The binder covers a patch of a bacterial DinB-like domain-containing protein where short stretches of helix meet the loops beside them. The patch mixes alanines, prolines and threonines with tryptophan and several charged side chains, and the 69-residue minibinder lies against it with two helices. All structures and outcomes here are computed, so any gain or loss in binding is a prediction that has not been measured.

Target sequence: MLASLPYADLVGAQDPLSLLASTPTRIAALVRGWDARRWAGTYAPGKWTAAQLILHLAHDEIGWCNRVRLALTVEGYVVQPYDGARWVAQETPTDPETALAAYLALRRLNLTLYRRIPSDQRARPLPHPELGQISIDWILQTLAGHDLHHLRQLGP

Starting binder: NEEVERLREEHEELREDYQEEMNEALQEVENSGLSDSSKAEEKQEIVEQFEAKFLTVYAYYQRKIRQAQ

Predicted complex (target, then binder):
């Protein structure tokens, strides 16, 4: 049974690769010129600062692209979950310019990979211990929706 | 270095602003009608949120100061 897509409403009929190419530029444009107070702002009470949220984006770029690479190169690969909140806690404080630069650079590299993966390889079942069966296509759509989700949180 | 001194002054001013904001939020909880245990929980959440703000502005200014040196 294929896992459901957590951001299906946000992604809709849009092409995940097109979104993954454009959302980093939109995020960078949104935060251009932010001062310390803006970076320390929170999108809701009790939530991460914007700086922590950018760090989270960089972390998920690291974690999800690793899963794509392992799915392509390791027979019998099963996705290993990670705790994103614990990663953010462990690496706070990280200055937001460093986190943003890492997110942008990693996305650029990862898009080079994603665009080369044949559609039949992207559709192959990939076991996830908590979600069941996913695929590289599932990962790409989810990462695209994740960008849109957090873009809304960074915006006014 | 004049730019480093300016950045240190900006950082300290913002820290002081956040300290005042945190103290005001803690006082509002203390003055509420909540039980003692509920007050303690809300105060802890306030402290944690402002601690993240203090750390964020510290990292921001630490980088700016390094760039200015």
């Amino acid at each position: 049974m294929l896992a459901s897509l957590p951001y299906a409403d946000l992604v809709g009929a849009q092409d995940p690769l097109s979104l993954l190419a454009s959302t980093p530029t939109r995020i960078a444009a949104l935060v251009r010129g932010w001062d310390a107070r803006r970076w320390a702002g929170t999108y809701a009470p009790g939530k991460w600062t914007a700086a922590q949220l950018i760090l989270h984006l960089a972390h998920d770029e690291i974690g999800w692209c690793n899963r794509v690479r392992l799915a392509l190169t390791v027979e019998g690969y099963v996705v290993q979950p990670y705790d994103g909140a614990r990663w953010v806690a462990q690496e706070t404080p990280t200055d937001p310019e460093t986190a943003l630069a890492a997110y942008l650079a990693l996305r650029r590299l990862n898009l080079t990979l994603y665009r080369r993966i044949p559609s039949d390889q992207r559709a192959r079942p990939l076991p996830h211990p908590e979600l069941g069966q996913i695929s590289i296509d599932w990962i790409l759509q989810t990462l695209a929706g994740h960008d849109l989700h957090h873009l809304r949180q960074l915006g006014p | 270095n004049e730019e480093v001194e300016r950045l240190r002054e900006e950082h300290e001013e913002l820290r002081e602003d956040y300290q005042e904001e945190m103290n005001e939020a803690l006082q509002e909880v203390e003055n509420s009608g909540l039980s003692d245990s509920s007050k303690a929980e809300e105060k802890q959440e306030i402290v944690e949120q402002f601690e993240a703000k203090f750390l964020t502005v510290y990292a921001y200014y630490q980088r700016k100061i390094r760039q200015a040196q």

At the start, the binder's first helix brings Leu14, Asp17, Tyr18 and Glu21 to the target's Ala36, Arg37 and Ala40. Its second helix, from Gln49 to Lys64, crosses the same target helix and reaches the stretch from Thr92 to Thr98. Each step mutates the binder and is compared with the baseline, the best design so far.

## Step 1: L55W+R66H

L55W+R66H is expected to hurt. On the binder's second helix, Trp55 meets the same target residues as Leu55, Thr92 and Pro93, so the larger ring finds no new partner. Position 66 has no lasting contact either way. The contacts don't explain the loss, and the starting design remains the baseline.

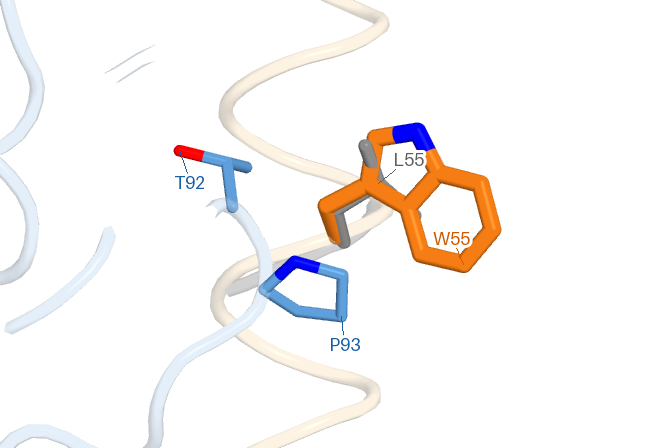
L55W beside the target's Thr92 and Pro93, with the old side chain in gray, the new one in orange and target residues in blue. Here and below, any dashes link polar atoms that lie close in one sampled model; a bond that most other predictions lack is treated as absent in the text.

## Step 2: L14Y+Y18H

With L14Y+Y18H, the binder is far less likely to bind, by the model, and cannot be placed reliably. In the baseline, Leu14 rests against the target's Ala36 and Arg37, and Tyr18 covers its Ala40. Tyrosine may be too bulky for the first site, or histidine too polar for the second.

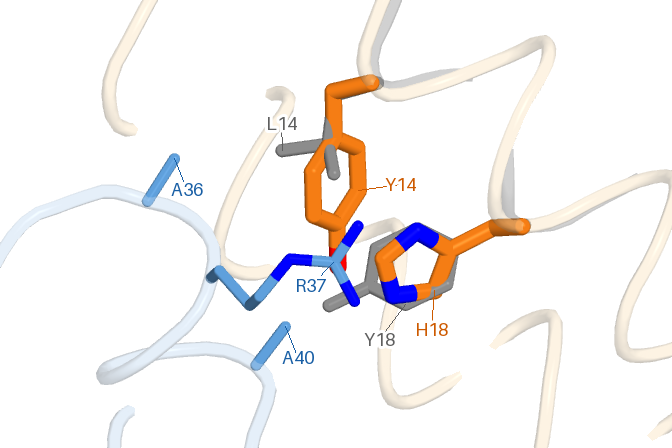
L14Y+Y18H laid onto the baseline pose, with the target's Ala36, Arg37 and Ala40.

## Step 3: D17L+K53R

D17L+K53R is expected to hurt badly, and no convincing complex emerges. Leucine cannot keep the salt bridge from Asp17 to the target's Arg37. The binder's Lys53 lies against the target's Ala40 and hydrogen-bonds to its backbone, a geometry that arginine's broader tip may not reproduce. Either change could be responsible.

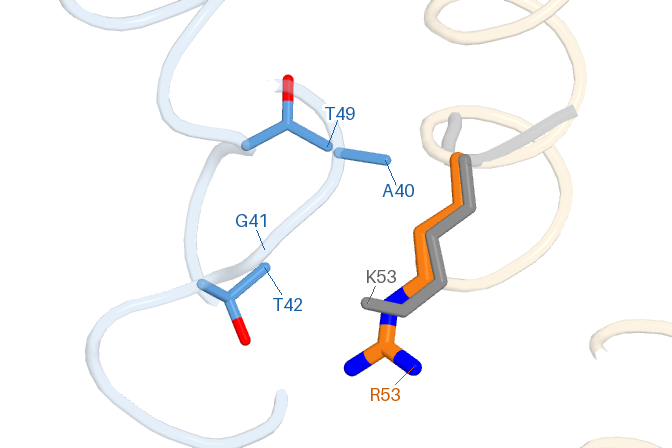
K53R near the target's Ala40, Gly41, Thr42 and Thr49.

## Step 4: L26K+S37K

L26K+S37K is expected to help, and it becomes the baseline. Neither binder position touches the target steadily, before or after, and elsewhere Gln49 loses its hydrogen bond to the target's Thr42. The contacts therefore offer no explanation. Lysines might suit the helices or the surface of this very acidic binder, but that is a guess.

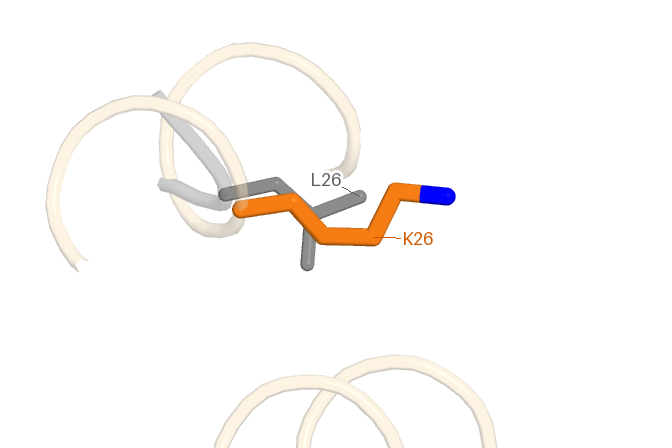
L26K, with no target residue close enough to be drawn.

## Step 5: K53Y+Y60M

The model rates K53Y+Y60M far less likely to bind and gives it no dependable position. Tyrosine replaces the amine that Lys53 offers to the backbone of the target's Ala40. Methionine puts a flexible chain where the Tyr60 ring lies across the target's Asp35, Ala36 and Trp39. Both losses could matter.

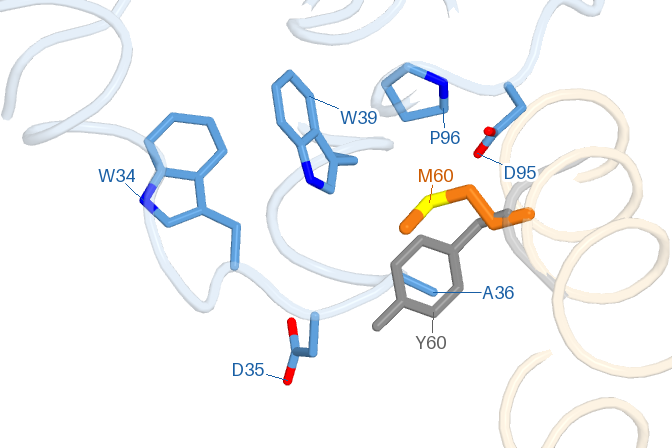
Y60M among the target's Asp35, Ala36, Trp39 and Pro96.

## Step 6: D17E+R63P

D17E+R63P is expected to make little difference, so the baseline stays. Glu17 keeps the salt bridge to the target's Arg37, although the binder's Glu21 loses its own. Pro63 still touches the target's Asp95 but gives up arginine's salt bridge to Glu97, and the binder's Ala59 shifts from Asp95 to Thr94. Since even a proline, usually awkward in a helix, is tolerated here, the Arg63 salt bridge looks dispensable.

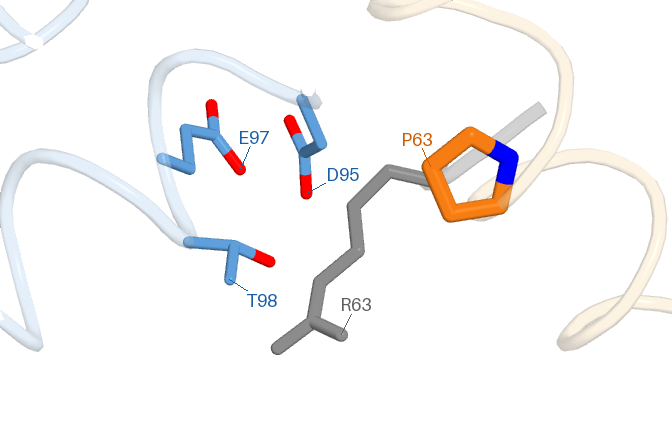
R63P facing the target's Asp95, Glu97 and Thr98.

## Step 7: K53Y+Y60Q

A large loss in binding is predicted for K53Y+Y60Q, with no trustworthy placement. The lysine's hydrogen bond to the target's Ala40 is again removed, and polar glutamine replaces the ring over its Ala36 and Trp39. K53Y is shared with step 5, but both variants also remove Tyr60, so the effects cannot be separated.

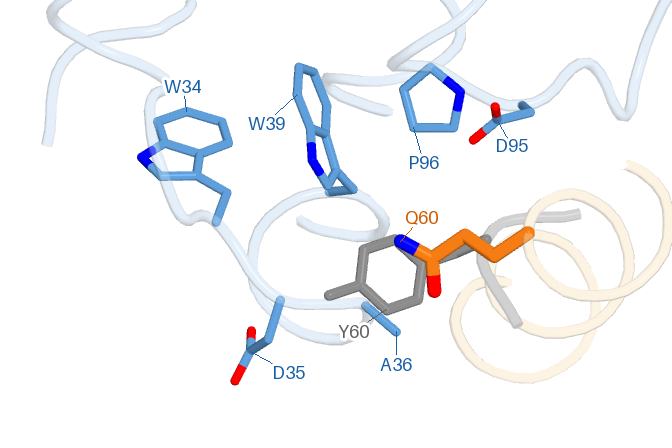
Y60Q beside the target's Asp35, Ala36, Trp39 and Pro96.

## Step 8: D17E+Y18H+Y60V

D17E+Y18H+Y60V is less likely to bind, by the model. Glu17 still pairs with the target's Arg37, but His18 only grazes Ala40. Val60 keeps the target's Ala36 and Trp39 and trades Asp35 for Pro96. The binder's Glu21 loses its salt bridge, and its Ala59 leaves the target's Pro93 and Asp95. As D17E was tolerated in step 6, poorer nonpolar cover at 18 or 60 is the likelier cause.

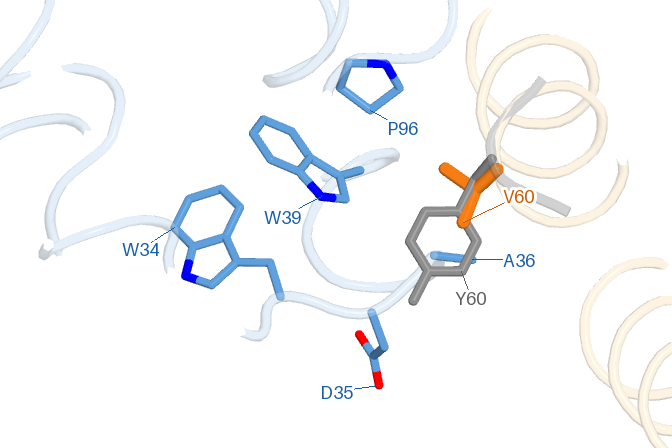
Y60V with the target's Asp35, Ala36, Trp39 and Pro96.

## Step 9: D17N+L55S+R63H

D17N+L55S+R63H is expected to do a great deal of harm, and the binder's placement becomes uncertain. Asparagine removes a charge facing the target's Arg37, serine shrinks the nonpolar surface against its Thr92 and Pro93, and histidine replaces the arginine paired with its Glu97. Given step 6, the first two are the stronger suspects.

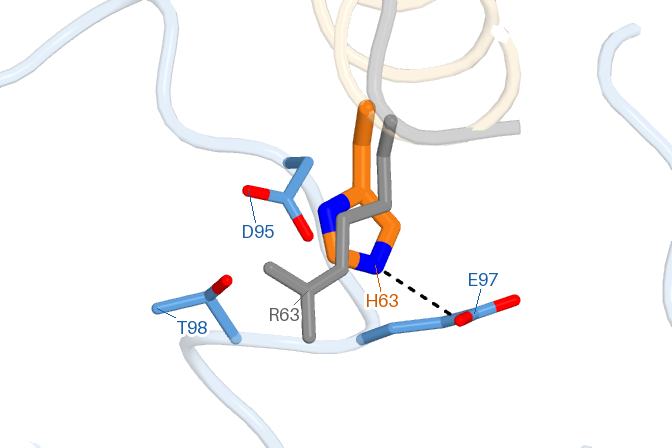
R63H opposite the target's Asp95, Glu97 and Thr98.

## Step 10: T56Y+K64H

By the model, T56Y+K64H makes binding much less likely, leaving no reliable complex. The binder's Thr56 sits among the target's Trp39, Ala40, Thr49 and Ala51, where a tyrosine probably lacks room. Histidine, shorter and mostly neutral, is also a poor substitute in the salt bridge from Lys64 to the target's Glu97.

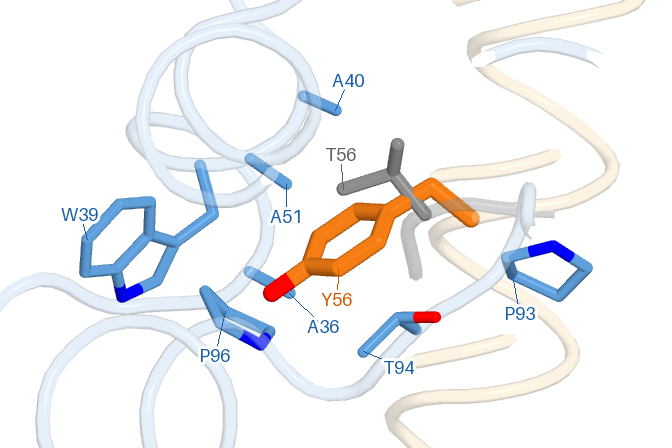
T56Y among the target's Trp39, Ala40, Ala51 and Pro93.

## Step 11: Y18F+Y60W+R63A

Y18F+Y60W+R63A is more likely to bind, by the model, and all three mutations are carried forward. Phe18 covers the target's Ala40 without needing a hydroxyl. Trp60 retains the target's Asp35, Ala36 and Trp39 and extends to Pro96. Ala63 touches the target's Asp95 but loses Glu97, while the binder's Ala59 moves from Asp95 to Thr94. The wider reach of the indole is a plausible source of the gain, though no variant isolates it.

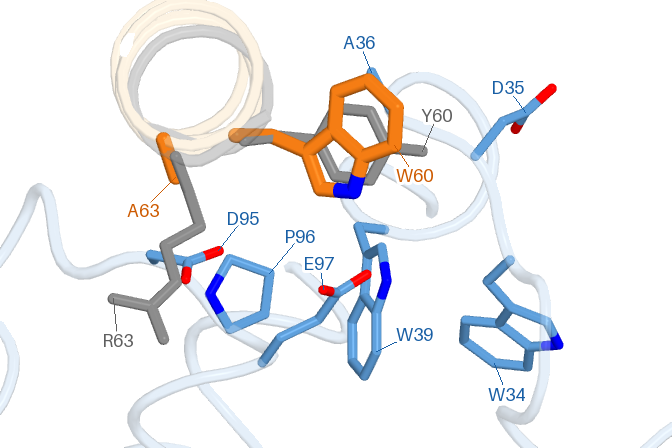
Y60W+R63A with the target's Ala36, Trp39, Asp95, Pro96 and Glu97.

## Step 12: Y61E+A63P

Y61E+A63P is expected to hurt severely, and the model cannot settle on a complex. Glutamate puts a charge where the Tyr61 ring lies against the target's Ala36, and proline replaces the alanine next to its Asp95. Pro63 was tolerated in step 6, which points toward Y61E, although the neighboring residues have since changed.

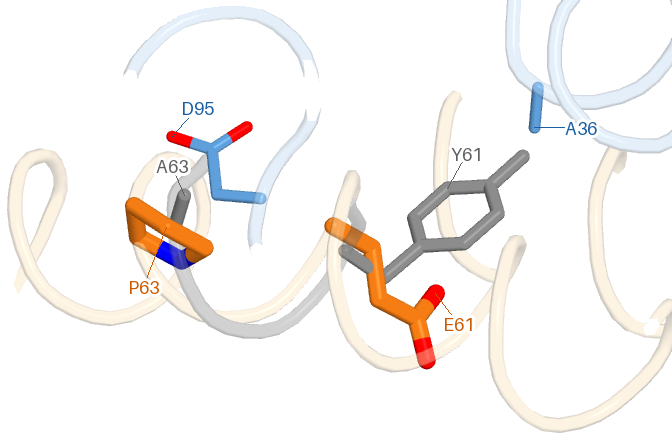
Y61E+A63P near the target's Ala36 and Asp95.

## Step 13: E20R+T56V

The model expects E20R+T56V to help, making this the new baseline. Val56 keeps threonine's contacts with the target's Trp39, Ala40 and Ala51 and gives up the hydrogen bond to Thr49. A methyl in place of the hydroxyl plausibly suits this mostly nonpolar site, with little change in size. Position 20 makes no steady contact as glutamate or arginine, but its charge reversal could contribute.

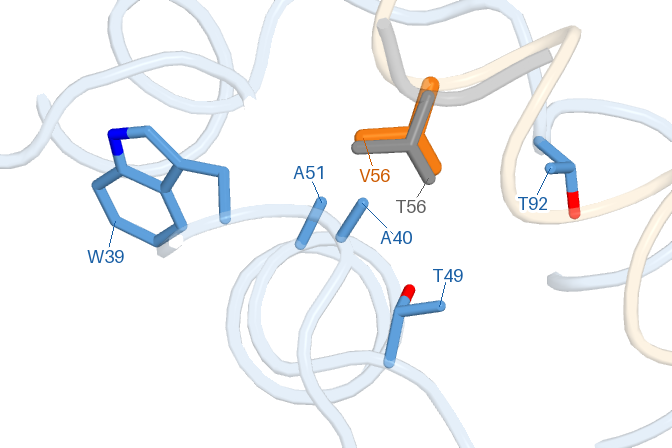
T56V among the target's Trp39, Ala40, Thr49 and Ala51.

## Step 14: D36G+L55Q

D36G+L55Q leaves the binder far less likely to bind, by the model. Gln55 still meets the target's Thr92 and Pro93, and Val56 adds contact with its Thr49. The binder's position 36 has no lasting target contact before or after. The contacts don't account for so large a loss; the amide may suit the proline's surface poorly, or glycine may loosen the second helix.

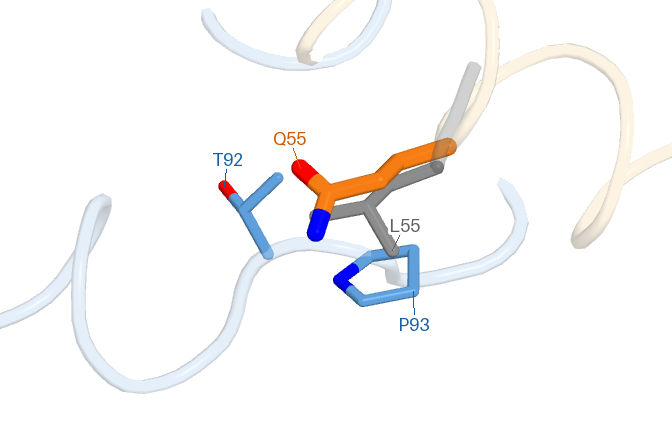
L55Q against the target's Thr92 and Pro93.

## Step 15: L14I+F18M+A63L

L14I+F18M+A63L is expected to hurt greatly. Ile14 keeps the target's Arg37 but loses Ala36, and Met18 leaves Ala40 for Arg37. Leu63 reaches the target's Glu97 as well as Asp95, and the binder's Gln49, Val56 and Ala59 find new partners. However, Asp17 loses its salt bridge to the target's Arg37, Trp60 comes off its Trp39, and Ala59 leaves its Thr94. These similarly nonpolar replacements seem to shift the binder out of its fit.

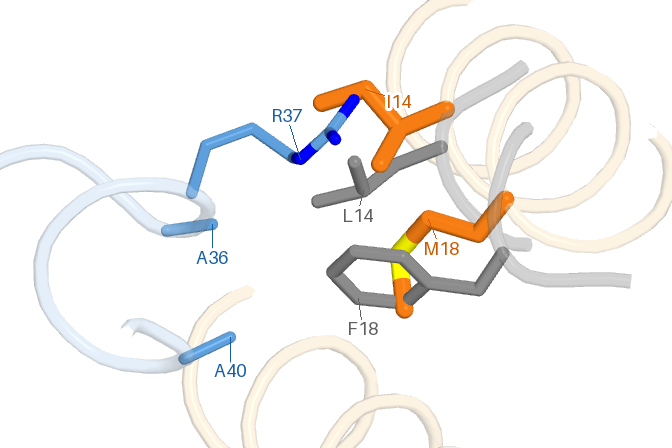
L14I+F18M with the target's Ala36, Arg37 and Ala40.

## Step 16: M22R+A52I

Predicted binding is about the same with M22R+A52I, and neither mutation is kept. The binder's position 22 has no steady partner either way. Ala52 only brushes the target's Gln52 and Thr92, and isoleucine adds an equally faint touch on Thr49. The binder's Val56 gains the target's Thr49 while its Ala59 loses Thr94. Both mutated positions appear peripheral.

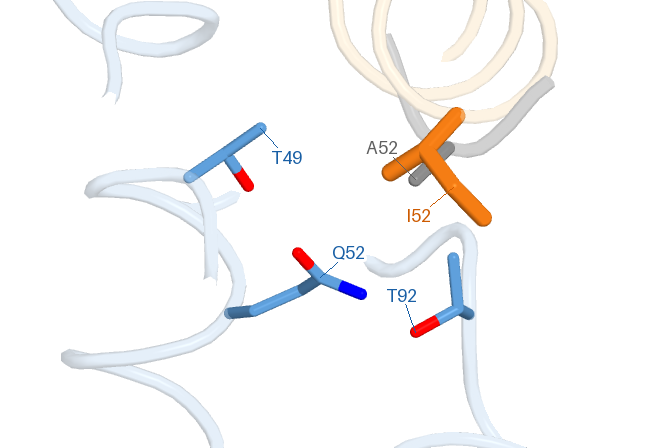
A52I near the target's Thr49, Gln52 and Thr92.

## Step 17: Q49H+K64D

Q49H+K64D is much less likely to bind, by the model, and has no credible placement. Histidine replaces the glutamine resting on the target's Gly46. Aspartate turns the Lys64 salt bridge with the target's Glu97 into a meeting of like charges, which is the more obvious explanation, though it is not tested alone.

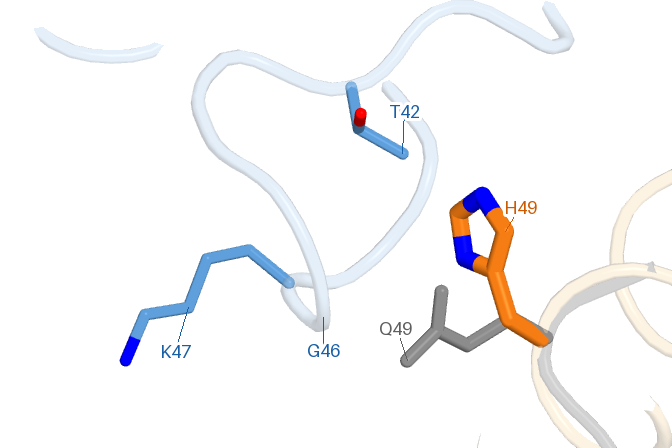
Q49H laid onto the baseline pose, with the target's Thr42, Gly46 and Lys47.

## Step 18: L14E+A59L

The model expects L14E+A59L to hurt heavily and cannot place it with confidence. Glutamate might in principle pair with the target's Arg37, but it removes leucine's nonpolar cover of Ala36. The binder's Ala59 lies close against the target's Pro93 and Thr94, where leucine may push the helix away.

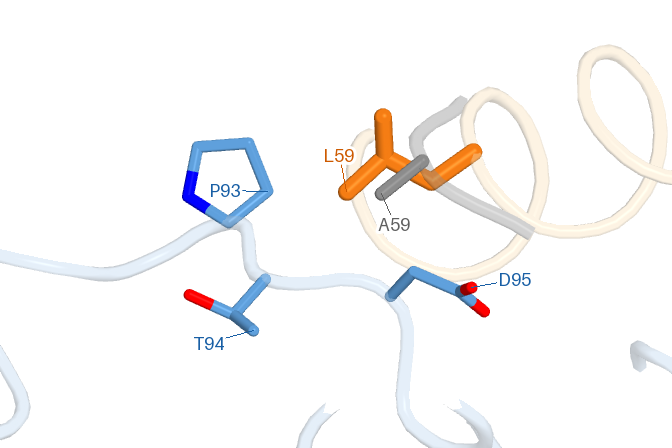
A59L beside the target's Pro93, Thr94 and Asp95.

## Step 19: Q49T+A63K

Q49T+A63K is expected to hurt, so the baseline stands. Thr49 on the binder hydrogen-bonds to the backbone of the target's Gly46, which glutamine simply touched, and Lys63 forms salt bridges with the target's Asp95 and Glu97. The binder's Val56 gains the target's Thr49, while its Ala59 loses Thr94. The contacts don't clearly explain the result. Exposed salt bridges may simply repay little of the cost of shedding water.

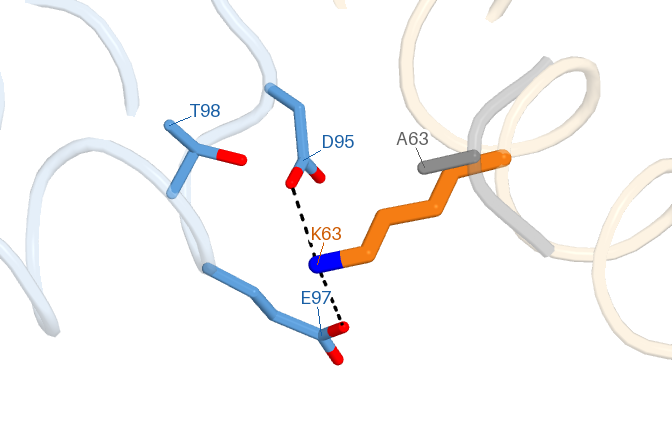
A63K facing the target's Asp95, Glu97 and Thr98.

## The resulting design

The best design overall comes from step 13 and carries Y18F+E20R+L26K+S37K+T56V+Y60W+R63A. By the model, it is far more likely to bind than the start, and its interface is predicted with confidence.

Final binder: NEEVERLREEHEELREDFQREMNEAKQEVENSGLSDKSKAEEKQEIVEQFEAKFLVVYAWYQAKIRQAQ

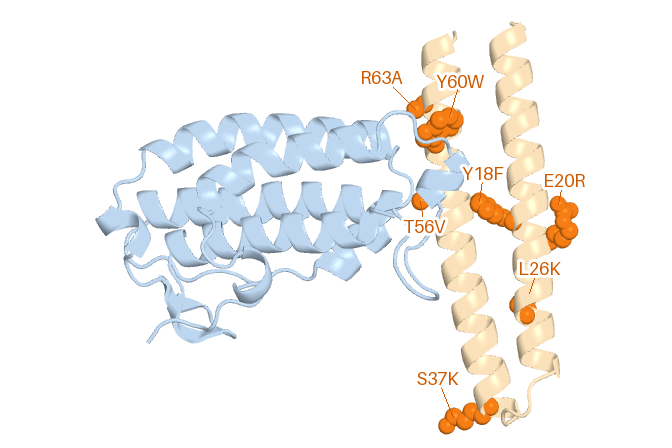
The whole final complex, with the target in pale blue, the binder in pale orange and the side chains that differ from the start as orange spheres.

## What the predictions favor on this target

Because the mutations came in groups, the preferences at single positions are inferences. The predictions favor well-fitted nonpolar cover of the target's Ala36, Trp39 and Ala40. On the binder, that means leucine at 14, phenylalanine at 18, compact valines at 56 and 57, and tyrosine at 61. Tryptophan at 60 spans the target's Asp35 to Pro96 and also hydrogen-bonds to its Glu97. Along the target's loop from Thr92 to Asp95, the favored binder residues are leucine at 55 and small alanines at 59 and 63.

Around this core, the predictions favor acids at binder positions 17 and 21 for the target's Arg37, lysine at 53 for the backbone of its Ala40, and lysine at 64 for its Glu97. They argue against bulk at 56 or 59, polar replacements at 14, 18, 55 or 61, loss of the ring at 60, and an acid at 64. Extra polar contacts are no guarantee of better predicted binding: the favored design does without both a hydrogen bond at 56 and a salt bridge at 63.